# An antibody Fv against a bacterial DUF2116 zinc-ribbon protein

The target is a bacterial DUF2116 family Zn-ribbon domain-containing protein, and the sequence used here may represent one domain of it. Its binding site spans strands, loops and short helical stretches, mixing aromatic side chains with lysines and arginines.

Target sequence: MKKCPVCESVIVGRTDKKFCSAKCKSVHQYETRQQTEAFYLEVDRQLKINRKILKTYNYKGYTTVRKSALLNDGFNPGFFTHYWKNSRGDVYFFVYDYGFLDLKKSGKNKYLIVQWQEYMRK

Starting Fv: VH: QVQLVQSGAEVKKPGASVKVSCKAFGYTSTDYYIHWVRQAPGQGLEWVGWINFRDGDTRYAQKFQGRVTMTRDTSISTAYMELSRLRSDDTAVYYCARSELPTPFLFESWGQGTMVTVSS VL: DIQMTQSPSSVSASVGDRVTIACQASQYISDALNWYQQRPGKAPQLLIYAADVLESGVPSRFSGSGSGTDFTLTINSLQPEDFATYYCQQYRDLPLTFGGGTKLEIK

The two are predicted to dock like this:
Amino acid sequence: MKKCPVCESVIVGRTDKKFCSAKCKSVHQYETRQQTEAFYLEVDRQLKINRKILKTYNYKGYTTVRKSALLNDGFNPGFFTHYWKNSRGDVYFFVYDYGFLDLKKSGKNKYLIVQWQEYMRK
Amino acid sequence: QVQLVQSGAEVKKPGASVKVSCKAFGYTSTDYYIHWVRQAPGQGLEWVGWINFRDGDTRYAQKFQGRVTMTRDTSISTAYMELSRLRSDDTAVYYCARSELPTPFLFESWGQGTMVTVSS
Amino acid sequence: DIQMTQSPSSVSASVGDRVTIACQASQYISDALNWYQQRPGKAPQLLIYAADVLESGVPSRFSGSGSGTDFTLTINSLQPEDFATYYCQQYRDLPLTFGGGTKLEIK
Repeated sequence: MKKCPVCESVIVGRTDKKFCSAKCKSVHQYETRQQTEAFYLEVDRQLKINRKILKTYNYKGYTTVRKSALLNDGFNPGFFTHYWKNSRGDVYFFVYDYGFLDLKKSGKNKYLIVQWQEYMRK
Repeated sequence: QVQLVQSGAEVKKPGASVKVSCKAFGYTSTDYYIHWVRQAPGQGLEWVGWINFRDGDTRYAQKFQGRVTMTRDTSISTAYMELSRLRSDDTAVYYCARSELPTPFLFESWGQGTMVTVSS
Repeated sequence: DIQMTQSPSSVSASVGDRVTIACQASQYISDALNWYQQRPGKAPQLLIYAADVLESGVPSRFSGSGSGTDFTLTINSLQPEDFATYYCQQYRDLPLTFGGGTKLEIK
């Protein structure tokens, strides 16, 4: 007799049935994913946080913000998906569709926040 | 080192049109905006509008809507501003200015200016 | 439209002086403000963007400050080449708008 791996109830029905209910199947899939993909989910979570923070500050598609403000909100500049370099050699790091540029060469502790544009594919 | 070179001075009568050109040298990408900014003699700066050089999208200040047309020819790296139904108060130096995407608000490079004189 | 008011409209100063120019927006613009320098007979040149970030190649004697509606351009130890007209410009909303300018004259 097979028992449900989620609630430990006896499974009644077809011999290929693995869970007592659709609810228990969904719970098992969720819990397994949390255990086996912990690092991927950690990175994915931080990328989502970063994107949300950049989007919140990105008024009208471009703005500047103090680094401390982003960091206090939970931004981690080490987590991005890709980069783009403009014609002047400035490197923009993107978290999906929102990007940031470190303004360190002007001596200011700010990021310039931008939105991804189609011309950047090059 | 982008250089913007504008067409020469124009003298026009009221009611005429003028078309000013702005050619970019030293960078051949289309990834920029061209702004037009005018300055009447002894006066401050006034934004006329912009054109996205890549896709041709334009925005005009309301004051000029209906009288101004901005165009570009990507094959010769040239932008144009045409102002119609000229009046004496359109007398000004007209500058083109370039902003590199994604920052369409920074006027990083300017043309030398084109004096347009409207007199009867 | 966002109106930009500069003060003073002109200032006389000597080489070596410290000069402060004010710019006020008619509504909140965060730090979406640029400063330009226009020497006589020349096109304007970008000095400062994002209220306080110096454009590449701009001498460190120029500085910007402010946020919201009140902004300041400061020039420390004026040089002969600094005698020009200065404009602020907001980029929070279209249309892009300039201040009326501040003419800095040699005394």

All structures and binding outcomes here are computational predictions, with no measurement behind them. Binder residues are labelled heavy or light, and numbering is sequential along each chain. Each variant is compared with its parent, the best design up to that point.

## The heavy-chain loops and the aromatic patch

For tryptophan in place of heavy Pro102, the predicted change in binding is a decrease. The proline, in CDR-H3, nestles against target Trp84, Tyr92, Val114 and Met120. The variant cannot be placed reliably, but a bulky indole may fit this patch poorly, and losing the proline ring may loosen the loop.

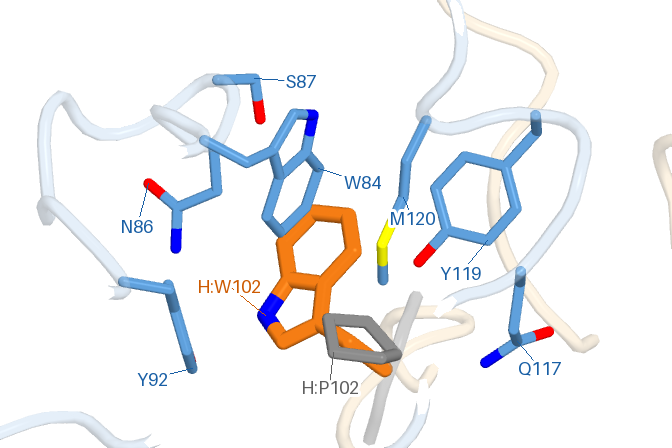
Tryptophan (orange) in place of heavy Pro102 (gray), with target residues in blue, including Trp84, Tyr92, Tyr119 and Met120. Dashes in these pictures mark polar contacts in a single prediction; the text counts only contacts that most of the models share.

With lysine in place of heavy Arg54, the Fv is expected to bind more loosely. The CDR-H2 arginine lies against target Tyr119, while the lysine variant has no dependable pose. Both residues are positive, which suggests that the flat guanidinium group offers the aromatic ring something beyond charge.

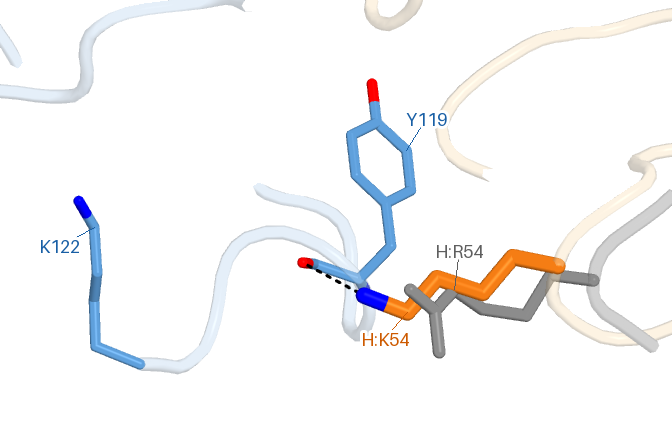
Lysine in place of heavy Arg54, with target Tyr119 and Lys122.

## The target's loop from Tyr59 to Tyr62 and the adjoining strand

A variant with lysine in place of light Asp93 is predicted to fall behind the parent. In CDR-L3, the aspartate hydrogen-bonds to target Tyr59 and forms a salt bridge with target Lys60. The new arrangement is uncertain, but reversing the charge would plausibly turn attraction into repulsion.

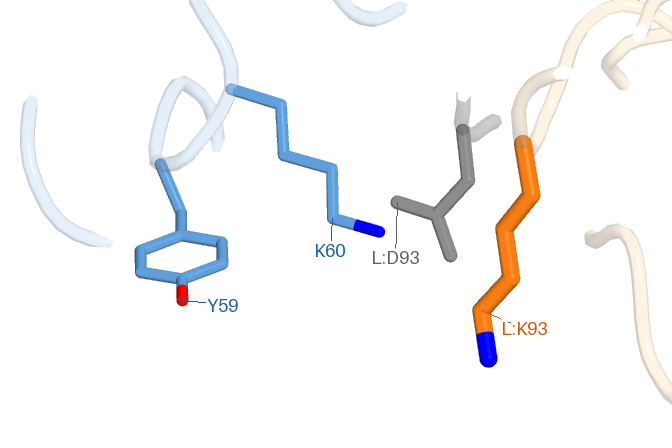
Lysine in place of light Asp93, with target Tyr59 and Lys60.

When lysine in place of heavy Arg54 is combined with tyrosine in place of heavy Phe105, the modelled complex is far weaker. In the parent, the arginine rests on target Tyr119 and the CDR-H3 phenylalanine on target Tyr62. The loss exceeds that with lysine alone, hinting that the added hydroxyl is poorly accommodated, although no trustworthy pose shows how.

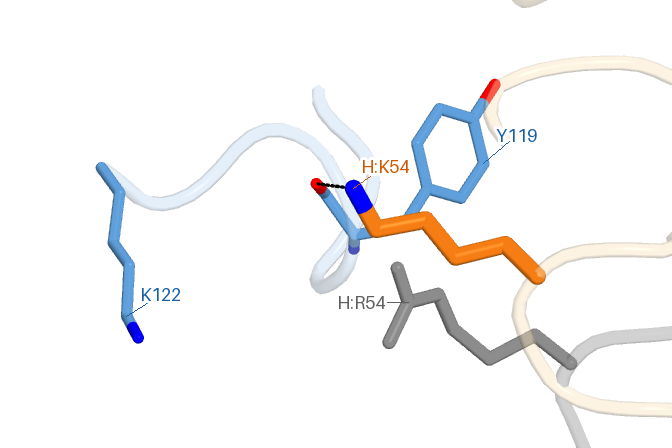
Lysine in place of heavy Arg54 in the double variant, with target Tyr119 and Lys122.

For aspartate in place of light Leu94, the computed change in binding is an increase. The CDR-L3 leucine has no persistent contact, and the aspartate only grazes target Lys60. Elsewhere, heavy Ser29 gains a hydrogen bond to target Ser87, and light Tyr91 loses its packing against target Tyr62. An extra negative charge near a basic surface may help even without a salt bridge. This variant replaces the starting design as the parent.

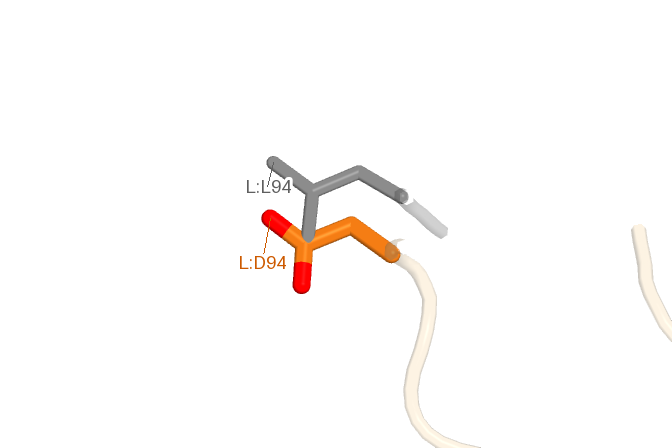
Aspartate in place of light Leu94, with no target residue near enough to be drawn.

With tyrosine in place of heavy Phe105 and asparagine in place of light Asp31, the Fv is predicted to bind far more loosely. The parent's phenylalanine contacts target Tyr62 and Leu112, and its CDR-L1 aspartate hydrogen-bonds to target Thr64 and pairs with target Lys110. The variant yields no reliable structure. A neutral amide cannot keep the salt bridge, and this tyrosine again accompanies a large loss, but their effects cannot be separated.

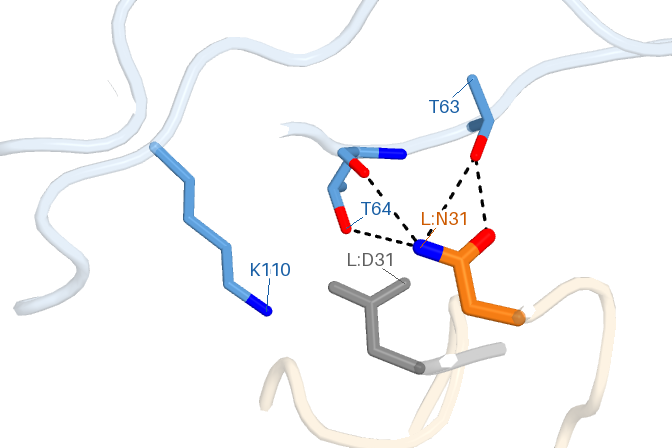
Asparagine in place of light Asp31, with target Thr63, Thr64 and Lys110.

## CDR-H3 and CDR-L3

A variant with lysine in place of heavy Asp57 and leucine in place of heavy Glu100 is expected to come out ahead of the parent. Heavy position 57, in CDR-H2, has no lasting target contact with either residue. In CDR-H3, the leucine lies against target Arg88, as the glutamate does in the parent. Neighbouring heavy Leu101 gains a backbone hydrogen bond to target Asn86, while heavy Ser29 loses its bond to target Ser87 and heavy Glu108 its packing against target Arg88. Leucine may suit the aliphatic stem of that arginine and help the loop settle, though neither substitution is tested alone. Both are carried forward.

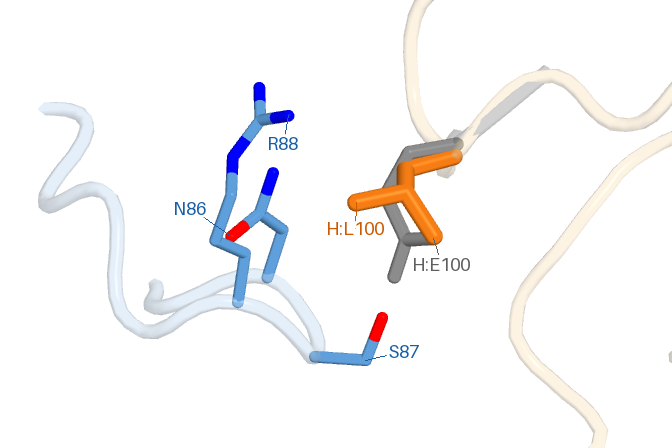
Leucine in place of heavy Glu100, with target Asn86, Ser87 and Arg88.

When glutamate is introduced in place of light Tyr91, the computed complex is much weaker. In the current parent, this CDR-L3 tyrosine again leans on target Tyr62. With glutamate, that packing gives way to a backbone hydrogen bond to the same residue. The bond apparently cannot repay the loss of the ring, and partly burying a carboxylate may add to the cost.

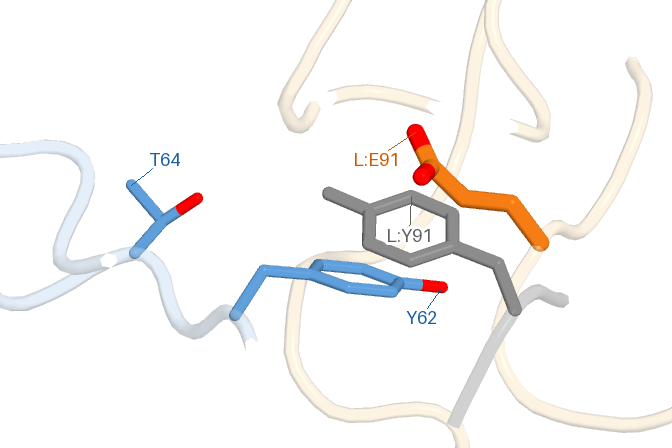
Glutamate in place of light Tyr91, with target Tyr62 and Thr64.

For tyrosine in place of heavy Leu101 together with threonine in place of light Leu54, the predicted effect is a decrease in binding. The tyrosine keeps the backbone bond to target Asn86 and the packing against target Tyr119. In CDR-L2, the threonine gives up the leucine's glancing contact with target Lys105 and Ser106, and light Tyr49 comes away from target Leu103. Light Ser30 gains a bond to the backbone of target Thr64, while light Asp31 trades its bond to that threonine for a salt bridge with target Arg66 and packing against target Lys110. These mixed changes do not clearly explain the result.

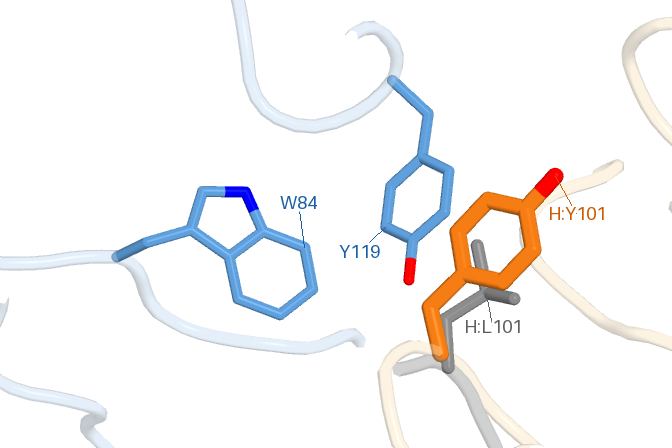
Tyrosine in place of heavy Leu101, with target Trp84 and Tyr119.

## The light-chain loops around target Thr64

With serine in place of light Ala32 and isoleucine in place of light Asp93, the Fv is expected to bind more tightly. The alanine has no stable contact, whereas the serine hydrogen-bonds to the backbone of target Thr64. Light Ser30 also gains a bond to that backbone, and light Asp31 exchanges its earlier bond to the threonine for one between the two main chains. The isoleucine only brushes target Tyr59 and Lys60, giving up the aspartate's hydrogen bond and packing with the tyrosine.

Across the interface, heavy Tyr33 gains a hydrogen bond to target Tyr119, while heavy Tyr27 and Thr103 lose their packing against target Ser87 and Leu112, respectively. Closer pairing of CDR-L1 with the target strand is a plausible source of the gain, but neither substitution is isolated. Both enter the new parent.

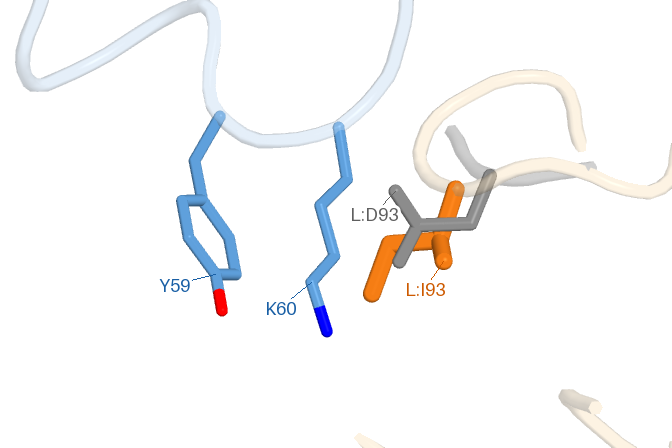
Isoleucine in place of light Asp93, with the previous binder overlaid on the new pose beside target Tyr59 and Lys60.

A variant with glycine in place of light Ser30 is predicted to trail the parent. The serine's hydrogen bond to the backbone of target Thr64 disappears, and glycine makes no consistent contact. Losing the hydroxyl, perhaps along with greater loop flexibility, could account for the decline.

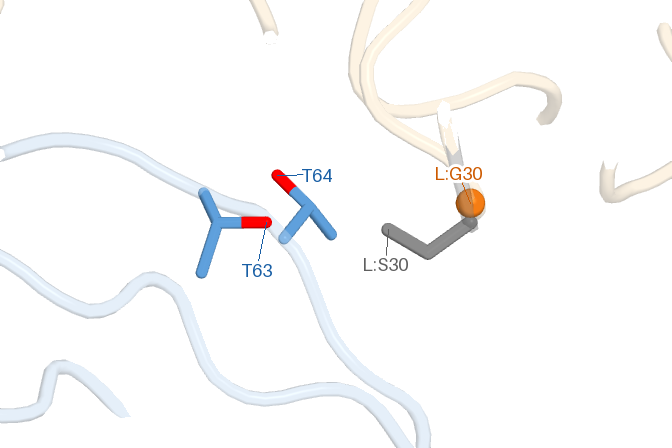
Glycine in place of light Ser30, with target Thr63 and Thr64.

## CDR-H2 and target Tyr119

When tyrosine in place of heavy Arg54 accompanies glycine in place of light Ser30, the modelled complex is far weaker. The tyrosine still lies against target Tyr119 but lacks the hydrogen bond that the parent's arginine makes to its backbone. Glycine again forfeits the bond to target Thr64. Heavy Pro102 gains contact with target Val114, apparently too little to offset losses on both chains.

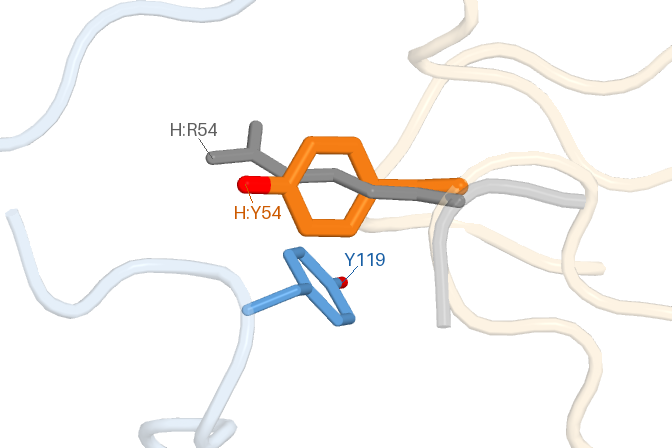
Tyrosine in place of heavy Arg54, with target Tyr119.

For tyrosine in place of heavy Arg54 alone, the computed change in binding is a decrease. Packing against target Tyr119 again survives without the backbone bond. Heavy Asp31 gains a hydrogen bond to target Ser87 and heavy Pro102 reaches target Tyr119, but these do not seem to compensate. The loss is smaller than in the preceding pair, consistent with each substitution there carrying a cost.

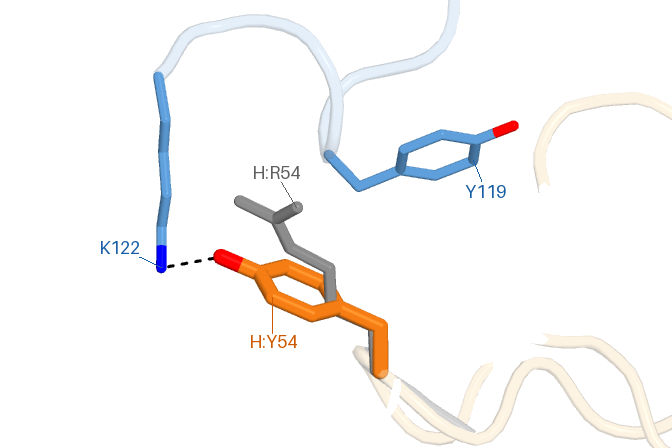
Tyrosine in place of heavy Arg54 as a single substitution, with target Tyr119 and Lys122.

With threonine in place of heavy Ile34 and tyrosine in place of heavy Arg54, the Fv is predicted to bind about as well as before. Neither residue at heavy position 34, in CDR-H1, steadily engages the target. The tyrosine once more contacts target Tyr119 without the backbone bond, and heavy Asp31 now rests against target Ser87. Threonine appears to offset the tyrosine's cost, perhaps by shifting the loops, though the contacts do not show how. The parent is retained.

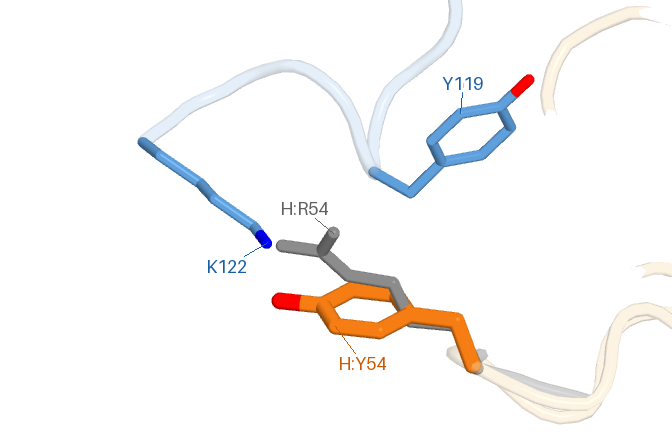
Tyrosine in place of heavy Arg54 in the variant carrying heavy Thr34, with target Tyr119 and Lys122.

## The whole interface

The best design carries heavy Lys57 and Leu100 with light Ser32, Ile93 and Asp94. It is predicted to bind far better than the starting Fv, and its interface is modelled with moderate confidence.

Final Fv: VH: QVQLVQSGAEVKKPGASVKVSCKAFGYTSTDYYIHWVRQAPGQGLEWVGWINFRDGKTRYAQKFQGRVTMTRDTSISTAYMELSRLRSDDTAVYYCARSLLPTPFLFESWGQGTMVTVSS VL: DIQMTQSPSSVSASVGDRVTIACQASQYISDSLNWYQQRPGKAPQLLIYAADVLESGVPSRFSGSGSGTDFTLTINSLQPEDFATYYCQQYRIDPLTFGGGTKLEIK

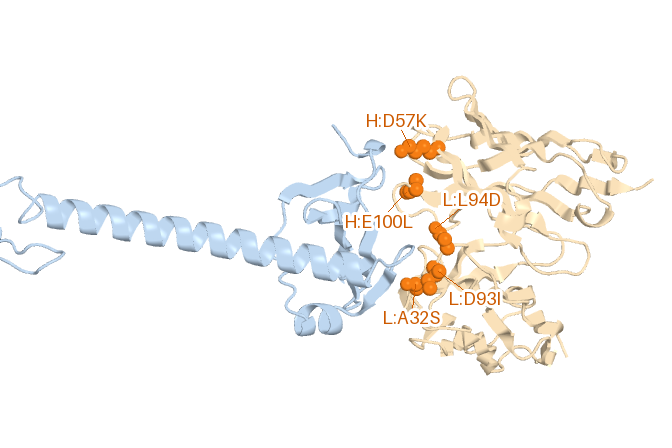
The final complex, with the target in pale blue, the binder in pale orange and side chains that differ from the start as orange spheres.

On the heavy chain, the predictions favor compact nonpolar residues in CDR-H3: Pro102 against target Trp84, Tyr92 and Met120, and Leu101 against target Tyr119. Heavy Pro104 and Phe105 cover target Tyr62, while heavy Leu100 and Glu108 meet target Arg88 through packing and charge, respectively. Arginine is preferred at heavy position 54, where it both lies against target Tyr119 and bonds to its backbone.

On the light chain, they favor an aromatic residue at position 91 and small hydrogen-bonding residues at positions 30 and 32, facing the backbone of target Thr64. Acidic side chains suit the basic surface, with light Asp31 pairing with target Arg66 and Lys110, light Asp52 with target Lys110, and light Asp94 at the rim. Light position 93 need not stay acidic, since isoleucine is accepted alongside light Ser32 and Asp94.

The predictions disfavor tryptophan at heavy position 102, lysine or tyrosine alone at heavy position 54, glycine at light position 30, glutamate at light position 91 and lysine at light position 93. Tyrosine at heavy position 101 or 105, asparagine at light position 31 and threonine at light position 54 also warrant caution, although each is seen only in combination.